This document concerns a TetR family transcriptional regulator protein from Cyanophyceae, shown here as a sequence that may be a single domain, and a 66-residue minibinder directed at it.

Target sequence: MTTHERLTRQNWLETGLNLLGTHGEKALTIERLCKITNRSKGSFYHHFKNRDEFTVAILEHWQSEYTDRIISTVDRLDNLAERRQTLDRLVARLDSQIERAIRNWSGSDERVWQVLKSVDEKRIEYVAKLIGDSGQLERKIALELAIIEYATFIGLQHLYPDAEDVWIEQIFLRLAQLTVSFND

Starting binder sequence: MYYAAMMLVYYAFAARAARKNGGDKEKLRKVRDFARELWEKFGSEMSDEQRELLLKIIEKLEEILK

In silico complex, binder last:
């Protein structure tokens, strides 16, 4: 696959993710994708055999770009503080609409559910690694804390989809304050 | 803009565990060094409330480690 073909294929996939986030999985039609991209159905079929293959490719693209690449980028850093800060910065750039749409879709599609399960496990495991290293915590405790952090992150995406980053930060700050404010 | 505060939750658990286990100060020094580096390298990206909380935790760790 040439560089031009890879960039064009990625453009279809990113368009599909954005459409999924704004209008849900039922909006993922070849006709809508072509209209948005101003490209022909022939151009679509050059990259994807059918809509089913496009669906699989979207999920693989999402996992690769918004989980695997983030983890690898963070994990190349030698410094723990830089790892945590870089992870937080990259995660803040995730599109909550896309994240919610994929989780909603998993309720009606087994393939989506399997990919989402794998992504959730990878994300939790990596956060637990950083927590354990940074806090010098036993594996069991680090994992439980990672689950709490991740579940809060996911819950806020669903409960408060329009929340600003500063408000989300205040929620996590309150949690931190509870643990610091206990009587030593 | 992010959840540096959650790392401070993890410090609180580490400090408590170290006190219960006879005060493993080497682990606490690593946690203190991590907290100091967050302050020094990324403090300007934190809110005033986050910085105040992080400073309080650093001071508490320093007191325990003296």
């Amino acid at each position: 696959m040439t560089t031009h073909e890879r960039l064009t294929r990625q453009n279809w996939l990113e368009t599909g993710l954005n459409l999924l986030g704004t209008h849900g999985e039922k909006a993922l039609t070849i006709e809508r994708l072509c209209k948005i991209t101003n490209r022909s159905k022939g151009s679509f079929y050059h990259h994807f055999k059918n809509r089913d293959e496009f669906t699989v490719a979207i999920l693989e693209h999402w996992q690769s770009e918004y989980t695997d690449r983030i983890i690898s980028t963070v994990d190349r850093l030698d410094n723990l503080a830089e790892r945590r800060q870089t992870l937080d910065r990259l995660v803040a750039r995730l599109d909550s609409q896309i994240e919610r749409a994929i989780r909603n879709w998993s309720g009606s599609d087994e393939r989506v559910w399997q990919v989402l399960k794998s992504v959730d496990e990878k994300r939790i495991e990596y956060v637990a690694k950083l927590i354990g290293d940074s806090g010098q915590l036993e594996r069991k405790i680090a994992l439980e804390l990672a689950i709490i952090e991740y579940a809060t992150f996911i819950g806020l995406q669903h409960l408060y989809p329009d929340a600003e980053d500063v408000w989300i930060e205040q929620i996590f700050l309150r949690l931190a304050q509870l643990t610091v404010s206990f009587n030593d | 803009m992010y959840y540096a505060a959650m790392m401070l939750v993890y410090y609180a658990f580490a400090a408590r565990a170290a006190r219960k286990n006879g005060g493993d100060k080497e682990k606490l020094r690593k946690v203190r060094d991590f907290a100091r580096e967050l302050w020094e390298k990324f403090g300007s990206e934190m809110s005033d409330e986050q910085r105040e909380l992080l400073l309080k935790i650093i001071e508490k760790l320093e007191e325990i480690l003296k």

Every structure, contact and binding outcome described here was computed, and none was measured in a laboratory.

### Trial 1: Y10H and F34T

The sequence containing Y10H and F34T was predicted to bind the target about as tightly as the reference, which at this point was the starting binder. The reference therefore stayed unchanged. Its own placement on the target was too uncertain to give contacts for comparison. In the variant, H10 on the binder's first helix hydrogen-bonded to the target's R84 and packed against I131, while T34 on the second helix made only slight contact with L80 and A81. A short, polar threonine probably offers little to that nonpolar pair, though the contacts do not settle why the balance was even.

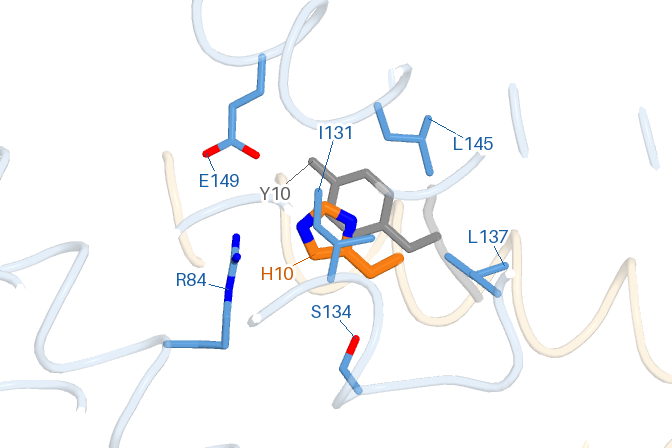
Close-up of Y10H, with the old side chain in gray, the new one in orange and target residues R84, I131, S134, L137, L145 and E149 in blue. In every panel, a dashed line is a polar contact in that particular model; only those that persist from model to model count as bonds in the text.

### Trial 2: F34Y and E37D

It is F34Y and E37D, both on the second helix, whose predicted consequences are reported here: binding improved, and both mutations entered the reference. The old side chains again had no reliable placement. In the variant, Y34 packed against the target's L80, A81 and S134, and D37 hydrogen-bonded to N79 while touching A81. Tyrosine plausibly suits this mixed patch because it pairs an aromatic ring with a polar hydroxyl. The two mutations arrived together, so neither can be credited alone.

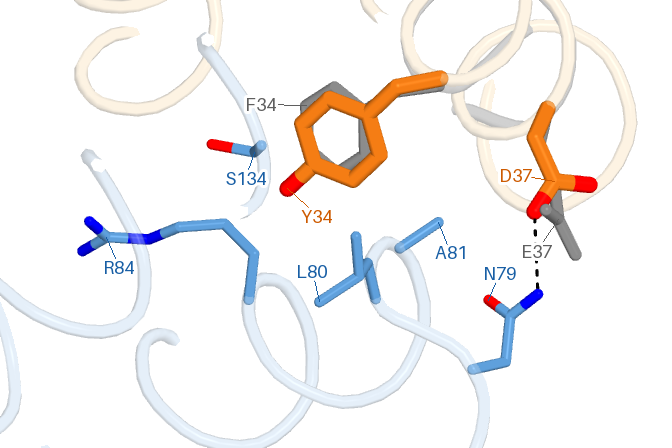
Close-up of F34Y and E37D, with target residues N79, L80, A81, R84 and S134.

### Trial 3: Y3K, V9A and V31T

The variant carrying Y3K, V9A and V31T was predicted to engage the target less strongly than the reference did, and it was set aside. In the reference, Y3 and V9 on the first helix packed against D88 and V91, and against L175 and A176, respectively; V31 on the second helix packed against G135 and Q136. With all three replaced, the model no longer settled on a dependable placement. One likely reason is the loss of nonpolar surface at several points at once, but the mutations cannot be ranked by blame.

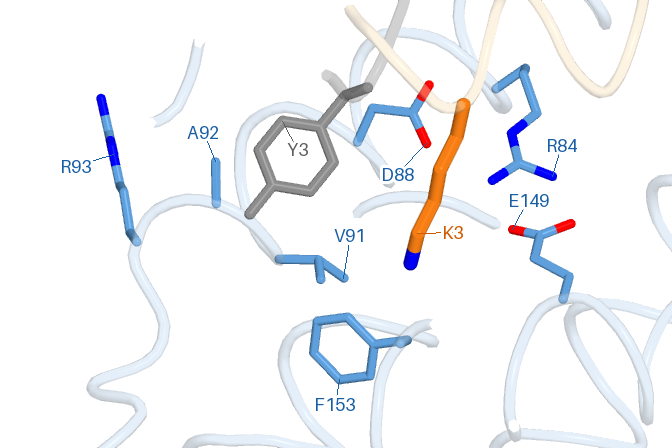
Close-up of Y3K, with target residues R84, D88, V91, A92, R93, E149 and F153.

### Trial 4: A15K and K56R

The predicted grip of the A15K and K56R variant on the target tightened, and both mutations joined the reference. A15, on the first helix, had made no steady contact; K15 formed a salt bridge with the target's D184, a natural pairing of opposite charges. Position 56, on the third helix, made no steady contact before or after. The binder also shifted as a whole. M6 exchanged F172 for I131, and Y10 gained S134 and G135, while Y2 lost F153 and Y3 lost D88. The improvement may therefore owe as much to the new placement as to the salt bridge.

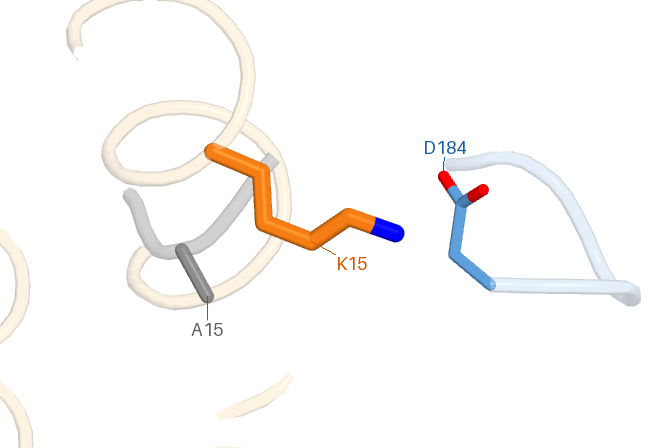
Close-up of A15K, with the old binder laid onto the new pose and target residue D184 drawn.

### Trial 5: Y3F

By the model's reckoning, the Y3F variant was about as good a binder as the reference, which kept its tyrosine. Y3, on the first helix, had both packed against the target's Q85 and hydrogen-bonded to it. F3 kept the packing but, lacking a hydroxyl, lost the hydrogen bond. As this was a single mutation, the comparison is clean: that hydrogen bond probably contributed little overall.

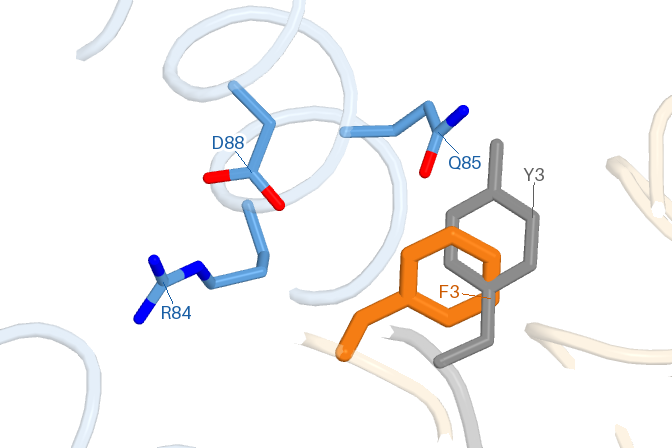
Close-up of Y3F, with target residues R84, Q85 and D88.

### Trial 6: A5I and K27F

Benchmarked against the reference, the variant with A5I and K27F ranked far lower for predicted binding, and neither mutation was kept. A5, on the first helix, had packed against the target's L173, and K27, on the second, against Q136. Neither new side chain had a reliable placement. Isoleucine is bulkier than alanine and may not have fitted where A5 lay close to the target, but phenylalanine at position 27 could equally be responsible.

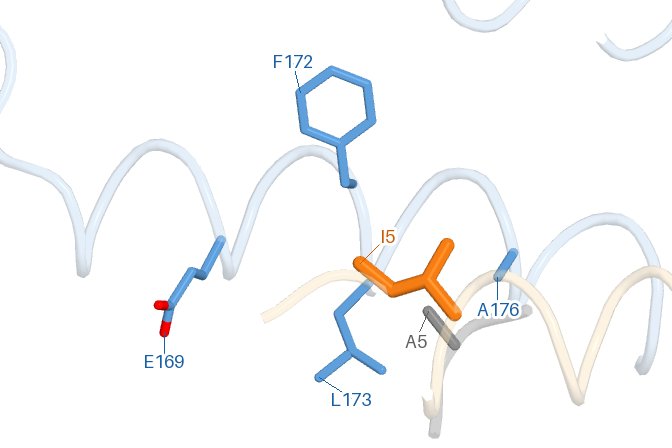
Close-up of A5I, with target residues E169, F172, L173 and A176.

### Trial 7: Y10L and E45A

The sequence containing Y10L and E45A was predicted to bind the target more loosely, so the reference stood. Y10, on the first helix, had packed against I131, S134, G135 and L137 of the target, whereas E45, on the second, had only brushed Q85. The variant had no dependable placement. Since Y10 had the far larger contact, losing its aromatic ring is the likelier cause, though the pair was not separated.

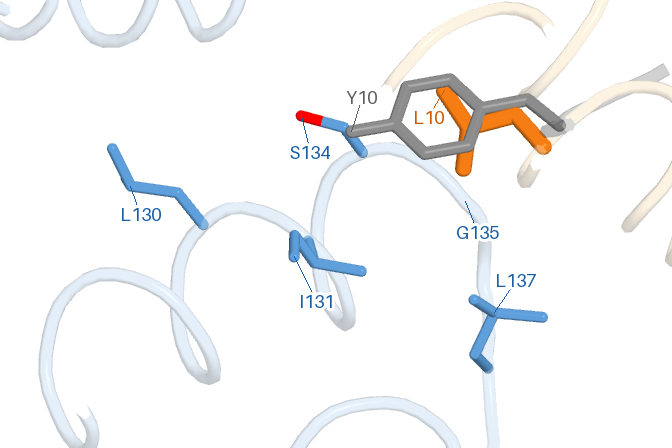
Close-up of Y10L, with target residues L130, I131, S134, G135 and L137.

### Trial 8: K41Y and K60R

It is K41Y and K60R whose predicted consequences are reported here: binding held about level, and neither mutation was adopted. K41, on the second helix, had packed against the target's N79 and E82; Y41 kept only a slight touch on N79. Position 60, on the third helix, had no steady contact either way. Elsewhere, M1 gained I168 and Y2 gained E149, while Y3 lost its hydrogen bond to Q85. These gains may have offset the losses.

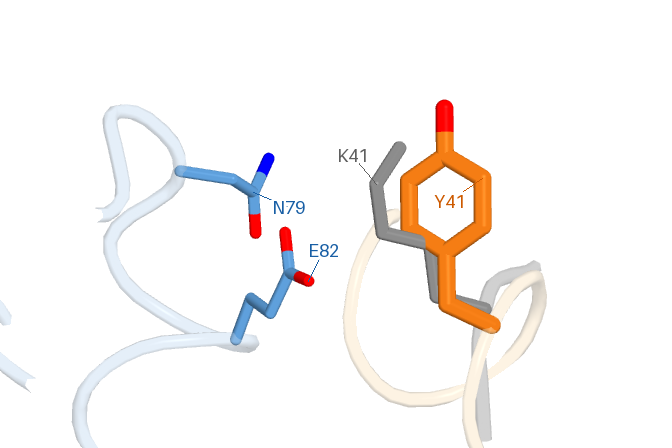
Close-up of K41Y, with target residues N79 and E82.

### Trial 9: F13Y and L38F

The variant carrying F13Y and L38F was predicted to engage the target more strongly than the reference did, and both mutations were retained. On the first helix, Y13 packed against the target's L137 and I141 just as F13 had. On the second, L38 had touched only A81, while F38 reached A81, R84 and Q85, perhaps because its side chain is larger. M1 gained I168, but Y3 lost its contacts with Q85 and K41 lost N79. The altered contacts point towards L38F without proving its share.

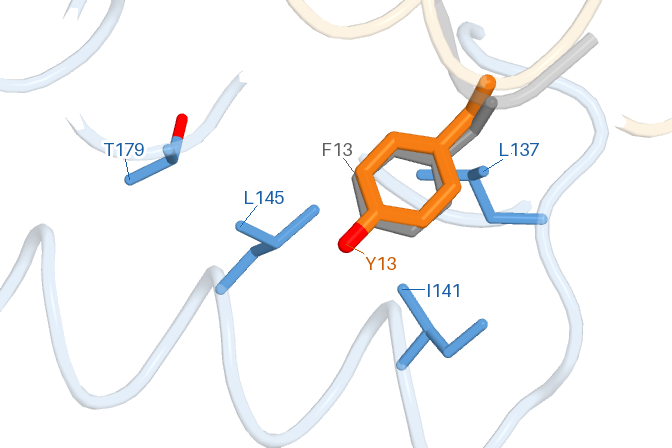
Close-up of F13Y, with target residues L137, I141, L145 and T179.

### Trial 10: Y34F and D37E

The predicted grip of the Y34F and D37E variant on the target loosened, so Y34 and D37 remained. Both sites are on the second helix. F34 still packed against L80, A81 and S134 of the target, and E37 still hydrogen-bonded to N79, adding contact with A81. Y3 regained Q85, and K41 exchanged packing against E82 for a salt bridge with it. M1 lost I168, and K15 lost its hydrogen bond to the backbone of D184. The missing tyrosine hydroxyl may matter, but the local contacts do not show how.

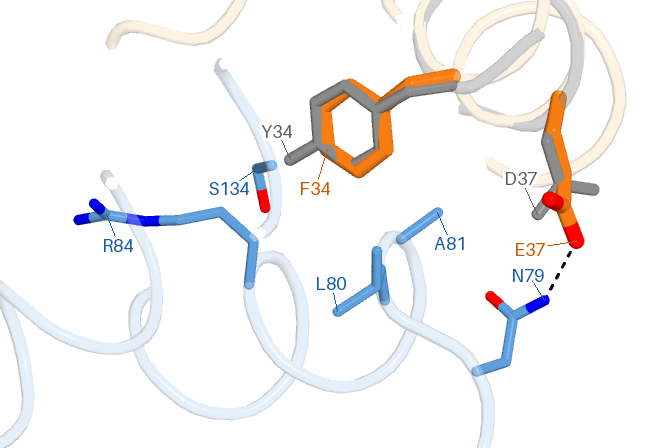
Close-up of Y34F and D37E, with target residues N79, L80, A81, R84 and S134.

### Trial 11: V9I and K41L

By the model's reckoning, the variant with V9I and K41L was a weaker binder than the reference, and it was dropped. On the first helix, I9 packed against the target's L145 and A176 exactly as V9 had. On the second, K41 had packed against E82, while L41 made only slight contact with N79, A81 and E82. A nonpolar leucine is probably a poor match for polar N79 and charged E82. A new salt bridge between the binder's E45 and the target's R89 did not rescue the variant.

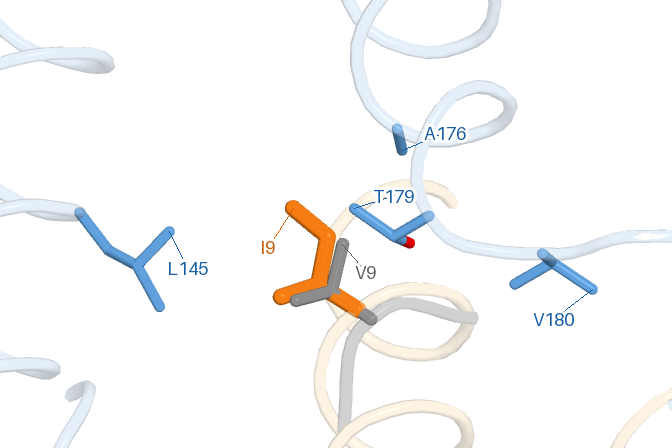
Close-up of V9I, with target residues L145, A176, T179 and V180.

### Trial 12: Y3H, V9I and A14W

Benchmarked against the reference, the variant with Y3H, V9I and A14W, all on the first helix, ranked higher for predicted binding, and all three mutations were carried forward. Y3 had packed against the target's R84 and D88; H3 packed against R84 and hydrogen-bonded to Q85 and D88. I9 again matched V9, touching L145 and A176. A14 had made no steady contact, whereas W14 hydrogen-bonded to the backbone of G135 and packed against Q136. L8 gained A176 and V31 gained Q136, while K15 and E49 lost hydrogen bonds to D184's backbone and Q170. Tryptophan's large side chain may explain part of the gain.

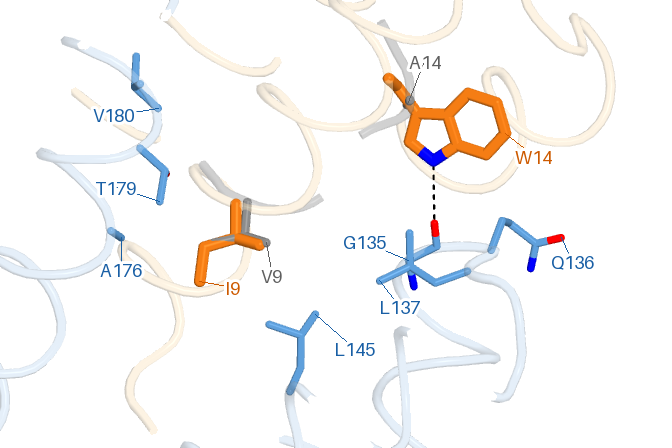
Close-up of V9I and A14W, with target residues G135, Q136, L137, L145, A176, T179 and V180.

### Trial 13: K15V and F38L

The sequence containing K15V and F38L was predicted to bind the target far more loosely, and the reference kept K15 and F38. K15, on the first helix, had only lightly touched the target's D184, and V15 made no steady contact. On the second helix, L38 packed against A81 and Q85, as F38 had. E49 gained L173. Valine removes a positive charge near acidic D184, which may have hurt, but such small changes in contact do not explain so large a drop.

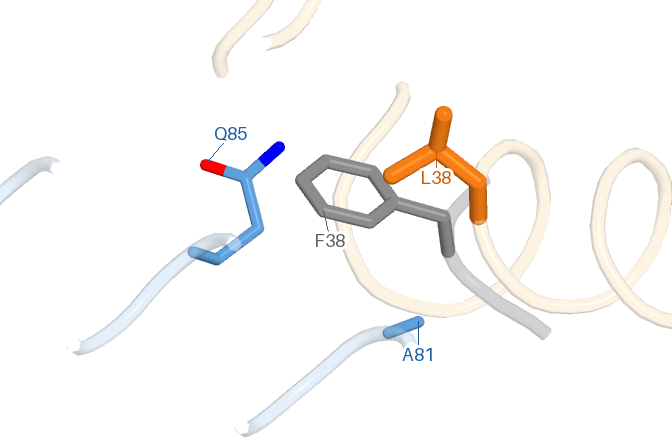
Close-up of F38L, with target residues A81 and Q85.

### Trial 14: Y34L and F42Y

It is Y34L and F42Y, both on the second helix, whose predicted consequences are reported here: binding worsened greatly, and neither mutation was kept. L34 touched the same target residues as Y34: L80, A81 and S134. Y42 kept F42's packing against A81 and Q85 but lost E82. D37 gained A81 and E49 gained L173, while F38 lost Q85. Leucine has neither the ring nor the hydroxyl of tyrosine, a plausible handicap, yet the contacts alone do not account for the size of the loss.

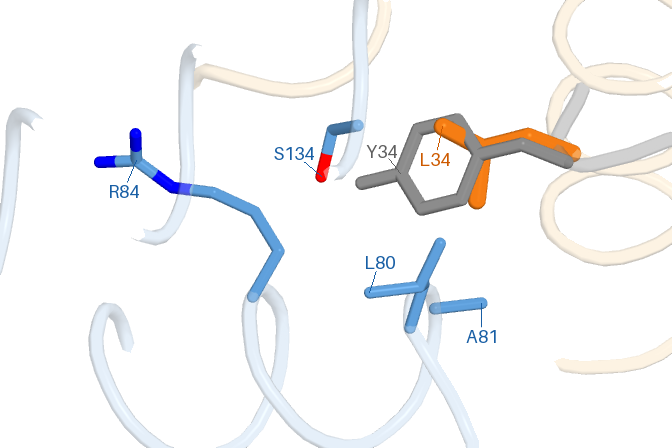
Close-up of Y34L, with target residues L80, A81, R84 and S134.

### Trial 15: H3W

The H3W variant was predicted to engage the target more strongly than the reference did, and the mutation was adopted. On the first helix, H3 had packed against the target's R84 and hydrogen-bonded to Q85 and D88. W3 kept the packing and hydrogen-bonded to D88 through its own backbone. Y2 also gained a backbone hydrogen bond to D88, M6 gained E149, and R19 formed a salt bridge with D184; E45 lost its hydrogen bond to Q85. The gain belongs to this one mutation, perhaps through tryptophan's larger aromatic surface.

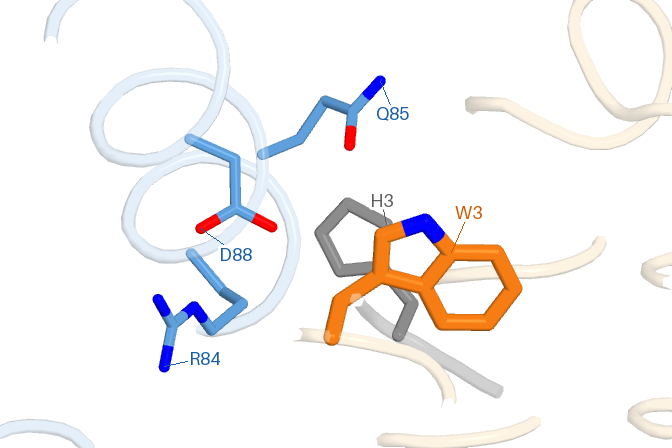
Close-up of H3W, with target residues R84, Q85 and D88.

### The final design

The H3W variant was the best overall, and was predicted to bind far better than the starting binder. It carries Y3W, V9I, F13Y, A14W, A15K, F34Y, E37D, L38F and K56R.

Final binder sequence: MYWAAMMLIYYAYWKRAARKNGGDKEKLRKVRDYARDFWEKFGSEMSDEQRELLLRIIEKLEEILK

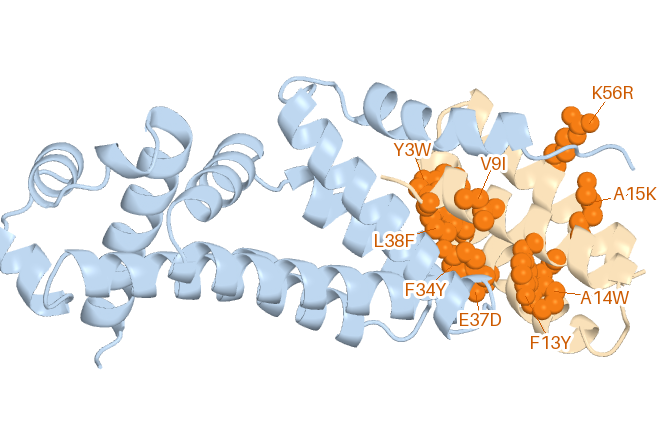
The whole final complex, with the target in pale blue, the binder in pale orange and the side chains that differ from the start shown as orange spheres.

### What this target wants from a binder

The predictions favor a binder whose first two helices carry most of the interface. On the first helix, position 3 favors a broad aromatic side chain beside the target's R84: tryptophan beat histidine in a clean comparison, while phenylalanine merely equaled tyrosine. Position 10 favors tyrosine against I131, S134, G135 and L137, and leucine there is best avoided. Position 9 suits a nonpolar side chain facing L145 and A176. Tryptophan at 14 and lysine at 15, near D184, appeared in improved variants, though never alone.

On the second helix, tyrosine at 34 with aspartate at 37 is the favored pair for L80, A81, S134 and N79. Leucine at 34 accompanied a large loss. Phenylalanine at 38 is favored over leucine beside A81 and Q85, again only from paired mutations. Position 41, near N79 and E82, tolerated tyrosine, but leucine looks unwise.

The predictions also advise against enlarging A5 near L173 or placing phenylalanine at 27, since one or both cost dearly. Finally, similar contacts did not guarantee similar predicted binding, so a contact list is best read as a clue, not a verdict.